Designing a nanobody against a DUF952 domain protein

The target, a DUF952 domain-containing protein from Cyanophyceae: MLFHIVESTNWAAAKERGMYEPDSLAAEGFIHLSKEQQVSGTVERFYKGRSDLVILEIDPKLLQASLCYDQVPGHGVFPHLYGPLNLEAVVRVWTIDSFFDSLNQHK

The starting binder, a nanobody: QVQLVESGGGLVQAGGSLRLSCTASGRTSGILVMAWFRQAPGKERDRVSAIYVAVGSPWYHDSVKGRFTISRDNAKNTVYLQMNSLKPEDTAVYYCAAIVKSESSYTQPEDYWGQGTQVTVSS

Here is the predicted structure of the unmutated complex.
């Protein structure tokens, strides 16, 4: 499974539109995704202290846009989605706390 | 290994139209995104429009929505930008760009740029 951290208001707006197309897709040409083990690092680097976030759990087999695993200099290999995220690929939505509680149970 | 060649620029009066073309050659099977950027003298290069190749969906900067249309002819590896209702502030060098999947797994995709085509909109 792949993961994406997003503001809860932006996720609500995407559900109303029927597609998730964040500003970063326009700015960078892709949506930044995370492997499970990368989620904690991403939260620490970019989202520390935030309480208005959800984590999208994404089945990569259901993605419509091109998924590539790209080297990010200094940070390793990350999944990048080159197009909008189709909502059928989102199989679960976590709060930050519920996600990390799930990891602590066994990994 | 991807070459991008723009054409279709020129001088046009405000309210006029132009159609830009960008033809890709070389290793085109790895193209993930094709885009148009523009740069006016002394300004940053700004993204104008893009097309996400796998899904075919377009993106437009707010300043051009409703006036510009991006399209792609997959058979000719060509992207078009139809520019209608042109304004003097649309005056810039327009660049075609492509994001191309690297030949090597787990390497950063490569950005390729055309040499640009001048669009001048007179009042």
């Amino acid at each position: 499974m792949l993961f994406h951290i997003v503001e809860s208001t932006n996720w609500a707006a995407a559900k109303e539109r029927g597609m998730y197309e964040p500003d970063s897709l326009a700015a960078e040409g892709f949506i930044h995704l995370s492997k499970e083990q990368q989620v904690s690092g991403t939260v620490e680097r970019f989202y520390k202290g935030r309480s208005d976030l959800v984590i999208l759990e994404i089945d990569p087999k259901l993605l419509q846009a091109s998924l590539c695993y790209d080297q990010v200099p200094g940070h390793g290999v990350f999944p990048h989605l080159y197009g909008p995220l189709n909502l059928e690929a989102v199989v679960r939505v976590w709060t930050i706390d519920s996600f990390f509680d799930s990891l602590n149970q066994h990994k | 290994q991807v070459q991008l060649v723009e054409s279709g620029g020129g001088l046009v009066q405000a309210g006029g139209s132009l159609r830009l073309s960008c033809t890709a050659s070389g290793r085109t099977s790895g193209i993930l995104v094709m885009a148009w950027f523009r740069q006016a003298p002394g300004k940053e290069r700004d993204r104008v429009s893009a097309i996400y190749v796998a899904v075919g969906s377009p993106w437009y900067h707010d300043s051009v929505k409703g006036r510009f249309t991006i399209s792609r002819d997959n058979a000719k590896n060509t992207v078009y930008l139809q520019m209608n209702s042109l304004k003097p502030e649309d005056t810039a060098v327009y660049y075609c760009a492509a994001i191309v999947k690297s030949e090597s797994s787990y390497t950063q995709p490569e950005d390729y740029w055309g040499q640009g085509t001048q669009v001048t909109v007179s009042s």

The site includes a helical stretch of the target at Leu25 to Glu28, loop residues such as Gly29, Ala65, Gly83 and Pro84, and strands bearing Cys68 to Gln71 and Tyr82. The binder's CDR2 lies across the helix and nearby loops, CDR1 covers target Cys68 and Tyr82, and CDR3 follows the target from Cys68 to Pro73. Numbering is sequential along each chain, without an antibody scheme.

All structures and binding effects here are computed estimates that await experimental testing. Each trial mutates the baseline, the best binder so far, and is compared with it.

1. Is the p.Tyr52Leu variant worth pursuing for binding? Prediction: No, it is expected to bind worse. In CDR2, Tyr52 rests against target Leu25, Gly83 and Pro84, whereas the leucine variant has no reliable pose. Leucine is hydrophobic too, but may cover this surface less well than a flat ring.

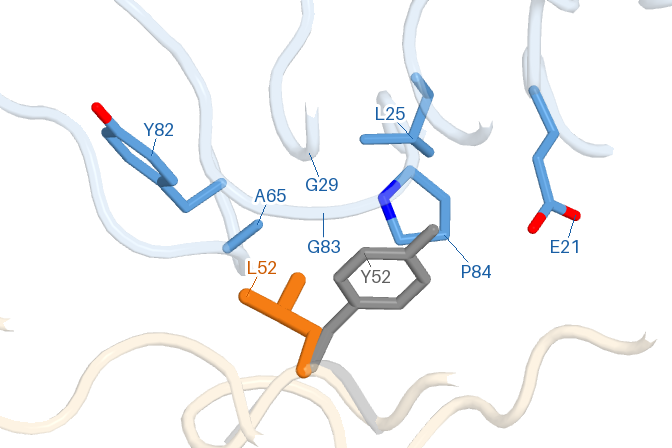
p.Tyr52Leu overlaid on the earlier pose, with the old side chain gray, the new one orange, and target residues including Leu25, Gly83 and Pro84 blue. Dashes in these pictures mark polar contacts in a single prediction; some don't hold up in repeat predictions, and the text doesn't count them.

2. How does p.Leu32Asp alter the way the binder recognises the target? Prediction: Modelled binding is about the same, so the baseline stays. In CDR1, Leu32 touches target Cys68 and Tyr82. The variant sits differently, with Asp32 forming a salt bridge to target Arg50, which may offset the lost packing.

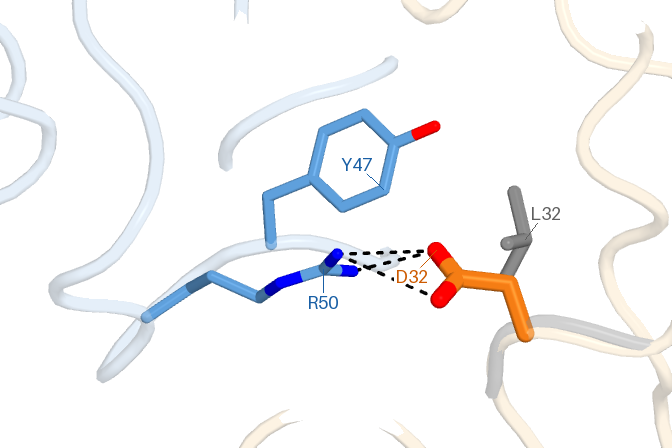
p.Leu32Asp near target Tyr47 and Arg50, with the old binder overlaid on the new pose.

3. Is p.Tyr52His with p.Ala54Ser a gain-of-affinity pair? Prediction: No, computed affinity falls. Tyr52 covers target Leu25, Gly83 and Pro84, and binder Ala54 meets target Ala65; the variant cannot be placed confidently. More polar side chains may suit these contacts poorly, though neither mutation is tested alone.

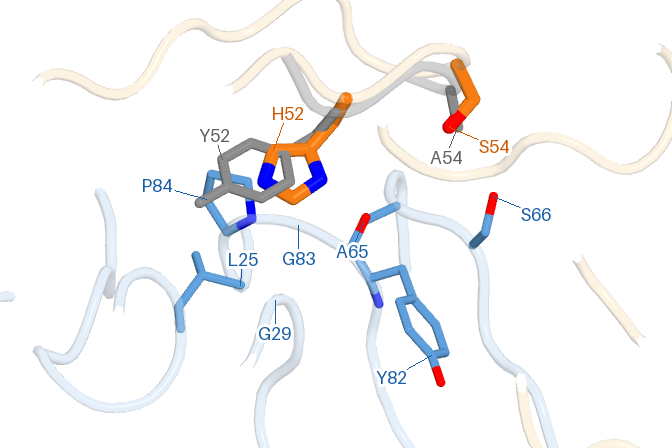
p.Tyr52His and p.Ala54Ser overlaid on the earlier pose, near target Leu25, Ala65 and Pro84.

4. Is the p.Tyr52Phe variant worth pursuing for binding? Prediction: Yes, it is expected to bind better and becomes the baseline. Phe52 keeps tyrosine's contacts with target Leu25, Gly83 and Pro84 and adds Gly29 and Tyr82. Shedding the hydroxyl plausibly lets the ring settle more closely into this largely nonpolar patch.

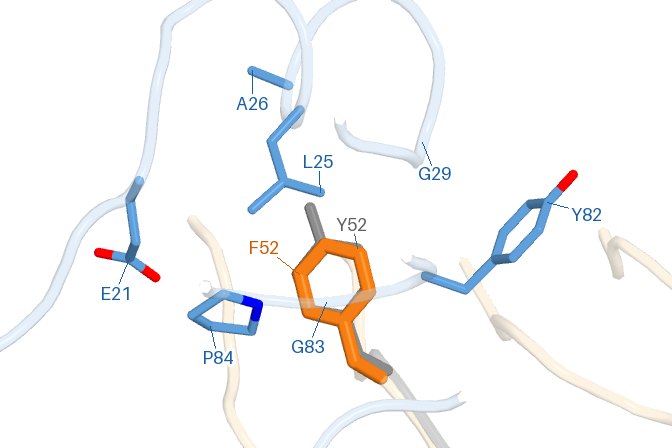
p.Tyr52Phe among target Leu25, Gly29, Tyr82, Gly83 and Pro84.

5. How does p.Phe52Ser alter recognition of the target? Prediction: Modelled recognition worsens greatly. The ring spanning target Leu25, Gly29 and Tyr82 to Pro84 is gone, and no dependable pose emerges. Serine is probably too small and polar to replace it.

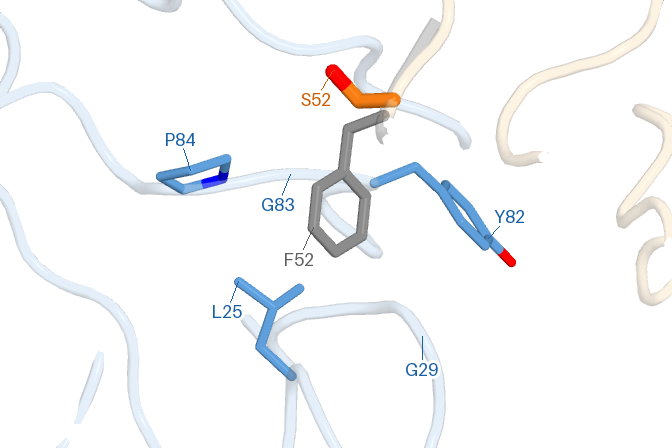
p.Phe52Ser overlaid on the earlier pose, near target Leu25, Gly29 and Tyr82.

6. Is p.Tyr106Met with p.Thr107Ala a gain-of-affinity pair? Prediction: No, computed affinity drops sharply. In CDR3, Tyr106 lies against target Tyr69 and Val77, while Thr107 only grazes target Tyr69 to Gln71. The variant's placement is uncertain. Lost aromatic packing is a plausible cause, but the two effects cannot be separated.

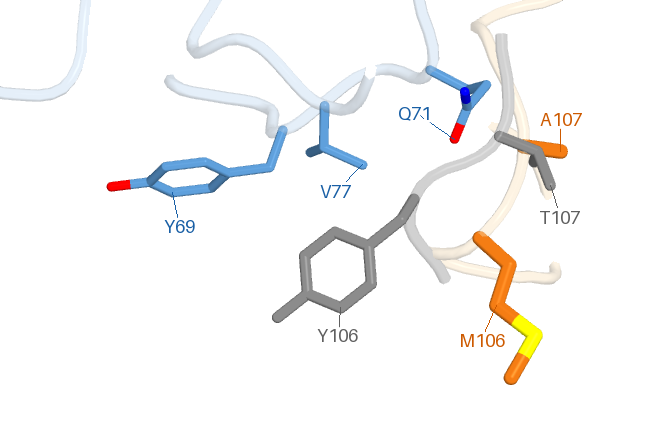
p.Tyr106Met and p.Thr107Ala overlaid on the earlier pose, near target Tyr69, Gln71 and Val77.

7. Is the variant combining p.Leu32Arg and p.Pro109Val worth pursuing for binding? Prediction: No, it is expected to bind far worse. In the baseline, Leu32 contacts target Cys68 and Tyr82, and Pro109 in CDR3 contacts target Asp70. The variant has no trustworthy pose. It both adds a charge and removes proline's backbone constraint, and this trial alone cannot say which matters.

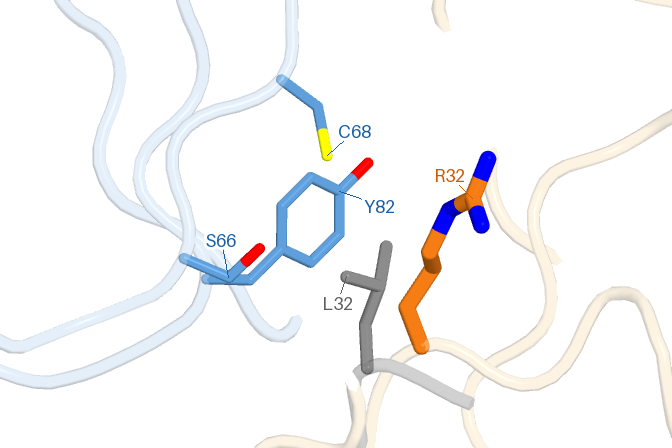
p.Leu32Arg beside target Ser66, Cys68 and Tyr82.

8. How do p.Leu32Tyr and p.Tyr106Leu together alter recognition? Prediction: Modelled recognition becomes much worse. Binder Leu32 meets target Cys68 and Tyr82, and binder Tyr106 meets target Tyr69 and Val77; their replacements cannot be placed reliably. As in trial 6, losing the ring at 106 may hurt, though so might the added bulk at 32.

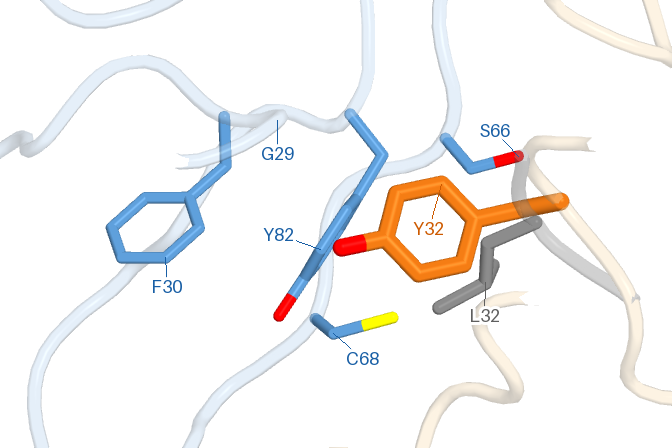
p.Leu32Tyr overlaid on the earlier pose, near target Ser66, Cys68 and Tyr82.

9. Is p.Leu32Arg alone a gain-of-affinity substitution? Prediction: Yes, computed affinity improves, and Arg32 joins Phe52 in the baseline. Arginine keeps leucine's packing against target Cys68 and Tyr82 and adds a hydrogen bond to target Ser66, as suits a long side chain with a polar tip. Binder Ala54 also gains contact with Ser66, while binder Lys101 reaches target Asp70 and hydrogen-bonds to the backbone of target Tyr69. The loss in trial 7 therefore points to p.Pro109Val, at least alongside Arg32.

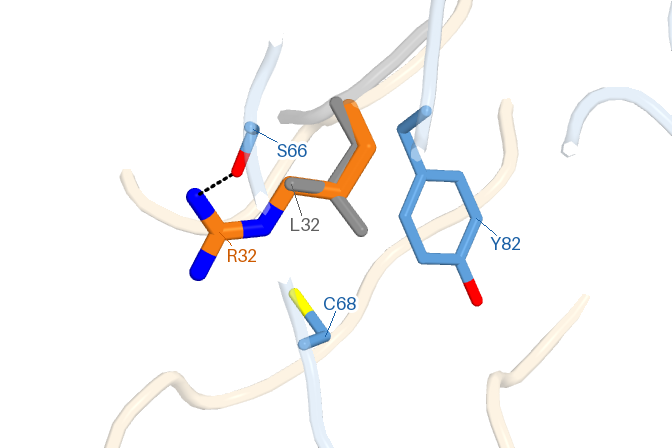
p.Leu32Arg with target Ser66, Cys68 and Tyr82.

10. Is the p.Phe52Ile variant worth pursuing for binding? Prediction: No, it is expected to bind far worse. Phe52's contacts with target Leu25, Gly29 and Tyr82 to Pro84 give way to an uncertain pose. As with leucine, a branched aliphatic side chain seems a poor substitute for a broad aromatic face.

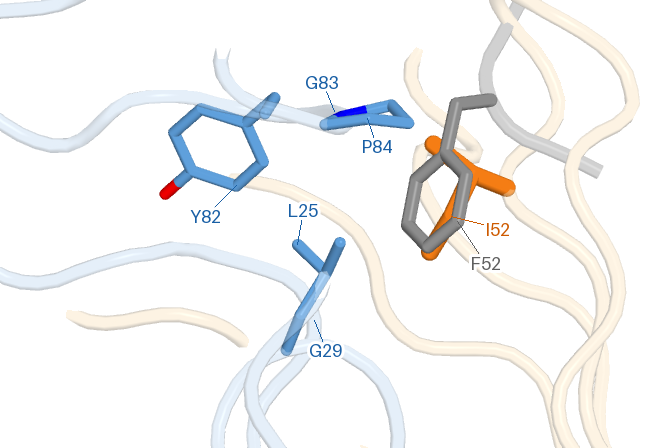
p.Phe52Ile near target Leu25, Gly29 and Tyr82.

11. How do p.Phe52Trp and p.Gln108Asn together alter recognition? Prediction: Modelled recognition worsens sharply. One mutation enlarges the ring lying on target Leu25 and Tyr82; the other shortens a CDR3 side chain resting on target Gln71 and Pro73. No convincing pose results, and either change could be responsible.

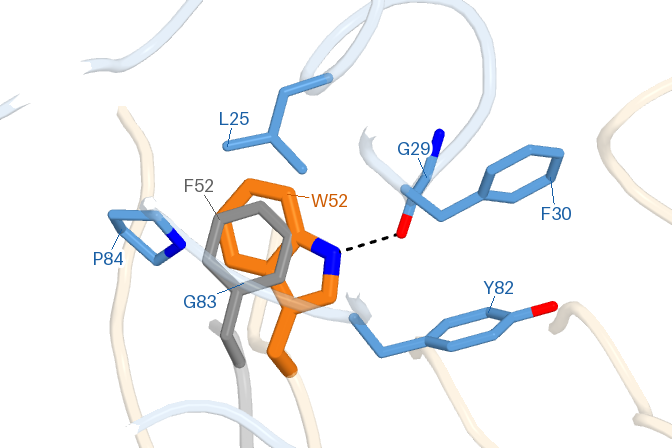
p.Phe52Trp near target Leu25, Gly29, Phe30 and Tyr82.

12. Is p.Phe52Trp alone a gain-of-affinity substitution? Prediction: No, computed affinity falls steeply. Phenylalanine fits among target Leu25, Gly29 and Tyr82 to Pro84, but the tryptophan variant has no reliable placement. The larger indole may be hard to accommodate with the rest of CDR2 as it stands.

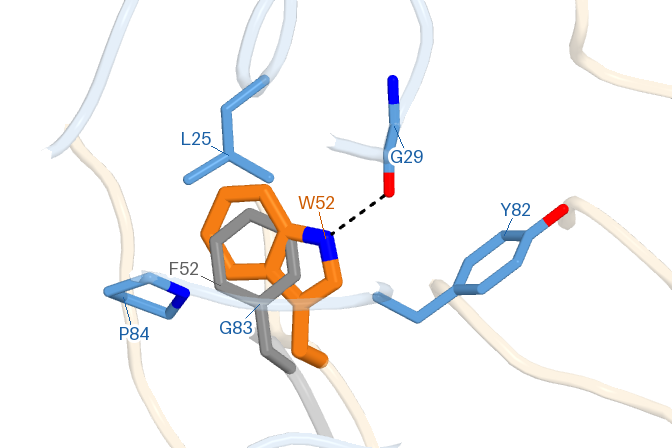
p.Phe52Trp beside target Leu25, Tyr82 and Pro84.

13. Is the p.Gln108Asn variant worth pursuing for binding? Prediction: No, it is expected to bind much worse. One methylene shorter, Asn108 only brushes target Gln71 and Pro73, where glutamine packs. Binder Val33 and Phe52 both lose target Tyr82, although Val33 gains target Gly29, and binder Thr107 loses its backbone hydrogen bond with Gln71. Glutamine's reach may help seat the wider interface.

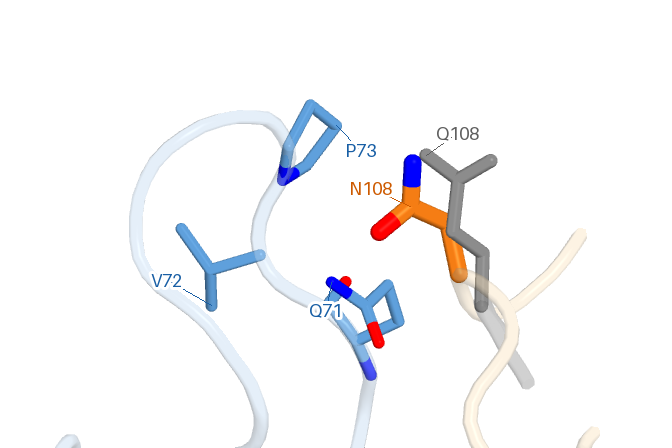
p.Gln108Asn beside target Gln71, Val72 and Pro73.

14. How does p.Ile99Trp alter recognition of the target? Prediction: Modelled recognition is far poorer. Ile99 in CDR3 leans on target Tyr82, and the variant cannot be positioned with confidence. Binder residues 32, 33 and 52 already surround that tyrosine, so an indole may lack room.

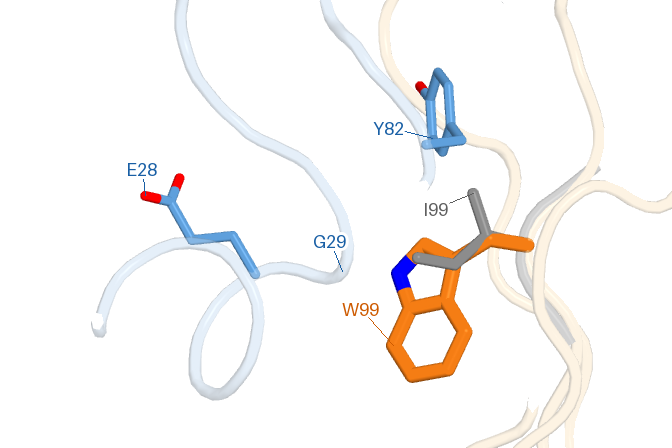
p.Ile99Trp overlaid on the earlier pose, near target Glu28, Gly29 and Tyr82.

15. Is p.Pro109Met a gain-of-affinity substitution? Prediction: No, it greatly reduces computed affinity. Binder Pro109 sits against target Asp70, while methionine leaves the pose unresolved. Together with the valine result, this suggests that proline's ring shapes CDR3 in a way these other hydrophobic residues cannot.

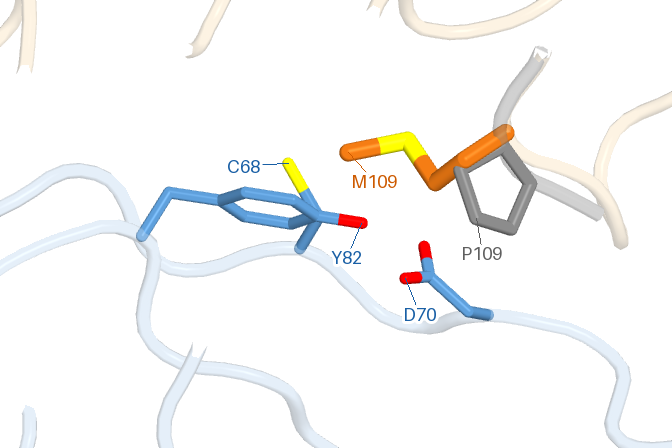
p.Pro109Met overlaid on the earlier pose, near target Cys68, Asp70 and Tyr82.

16. Is the variant combining p.Phe52Trp and p.Gly56Asn worth pursuing for binding? Prediction: Yes, it is expected to bind better, and both mutations enter the baseline. Trp52 retains target Leu25, Gly29, Tyr82 and Gly83, trades Pro84 for Ala26, and hydrogen-bonds to the Gly29 backbone, which a phenyl ring cannot do. Binder Val33 gains contact with Gly29, and framework Arg47 meets target Ala27 while losing its hydrogen bond to the Ala26 backbone. Only Asn56 distinguishes this binder from that of trial 12, yet neither glycine nor asparagine there touches the target steadily. Contacts at 56 thus leave the reversal unexplained; perhaps asparagine reshapes CDR2 to suit the indole.

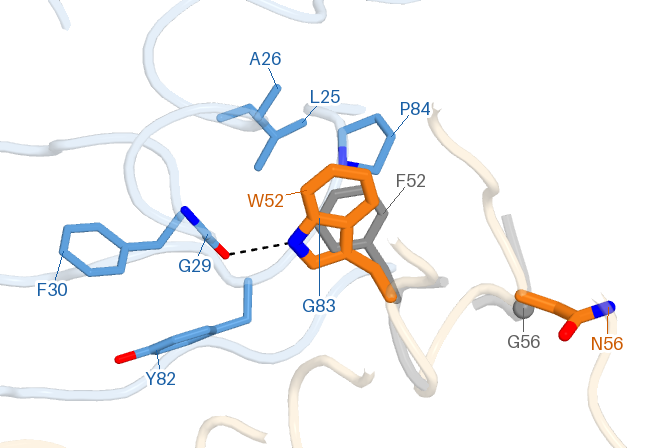
p.Phe52Trp and p.Gly56Asn with target Leu25, Ala26, Gly29 and Tyr82.

17. How does p.Val33Thr alter recognition of the target? Prediction: Modelled recognition worsens greatly. Val33 in CDR1 presses against target Gly29, whereas threonine scarcely reaches Gly29 or Tyr82. Binder Trp52 also loses its packing against Gly29 and gains target Pro84. The two side chains are similar in size, so exchanging a methyl for a hydroxyl probably disturbs a nonpolar contact.

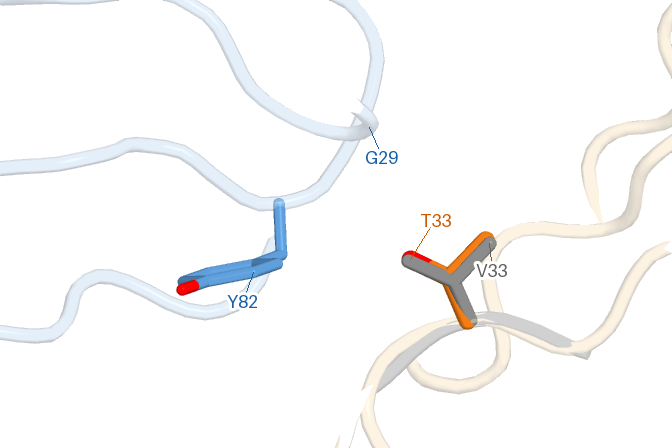
p.Val33Thr beside target Gly29 and Tyr82.

18. Is p.Ile99Trp with p.Pro109Gly a gain-of-affinity pair? Prediction: No, computed affinity is much lower. Binder Ile99 and Pro109 touch target Tyr82 and Asp70 respectively, and the variant lacks a dependable pose. Crowding at 99 and a looser backbone at 109 could both contribute.

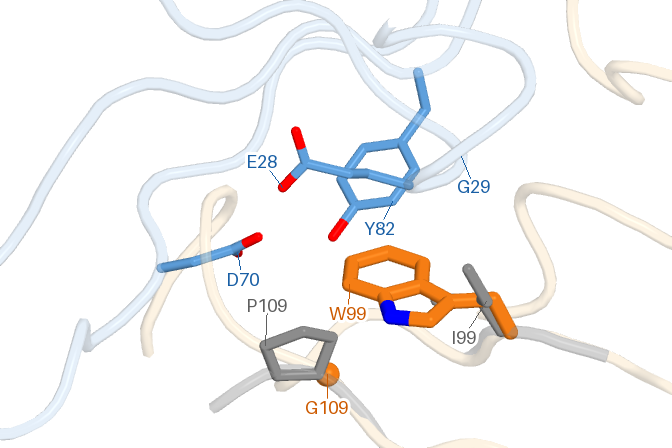
p.Ile99Trp and p.Pro109Gly overlaid on the earlier pose, near target Gly29, Asp70 and Tyr82.

The best design comes from trial 16. It differs from the start by p.Leu32Arg, p.Tyr52Trp and p.Gly56Asn, has a confidently modelled interface, and is predicted to bind far better than the starting nanobody.

Its sequence: QVQLVESGGGLVQAGGSLRLSCTASGRTSGIRVMAWFRQAPGKERDRVSAIWVAVNSPWYHDSVKGRFTISRDNAKNTVYLQMNSLKPEDTAVYYCAAIVKSESSYTQPEDYWGQGTQVTVSS

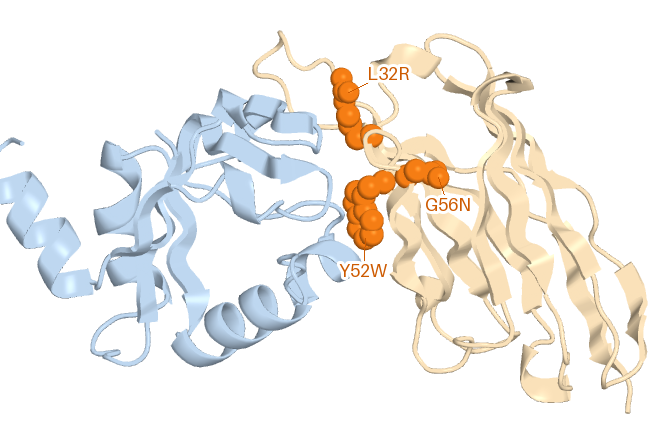
The final complex, with the target pale blue, the binder pale orange, and side chains that differ from the start as orange spheres.

The predictions favor a broad aromatic side chain at binder position 52, against target Leu25, Gly29 and Tyr82: phenylalanine, or tryptophan when accompanied by Asn56. Nearby, they favor compact hydrophobic residues at 33 and 99, and arginine at 32, which packs against target Cys68 and Tyr82 while hydrogen-bonding to Ser66.

In CDR3, they favor keeping the reach of Gln108 and the rigidity of Pro109. Binder Lys101 forms a salt bridge with target Asp70, and binder Tyr106 and Thr107 make backbone hydrogen bonds with target Gln71, although none of these three is tested alone. The changes to avoid, on these predictions, are small or aliphatic residues at 52, Trp52 without Asn56, added polarity at 33, tryptophan's bulk at 99, a shorter side chain at 108, and replacement of the proline at 109.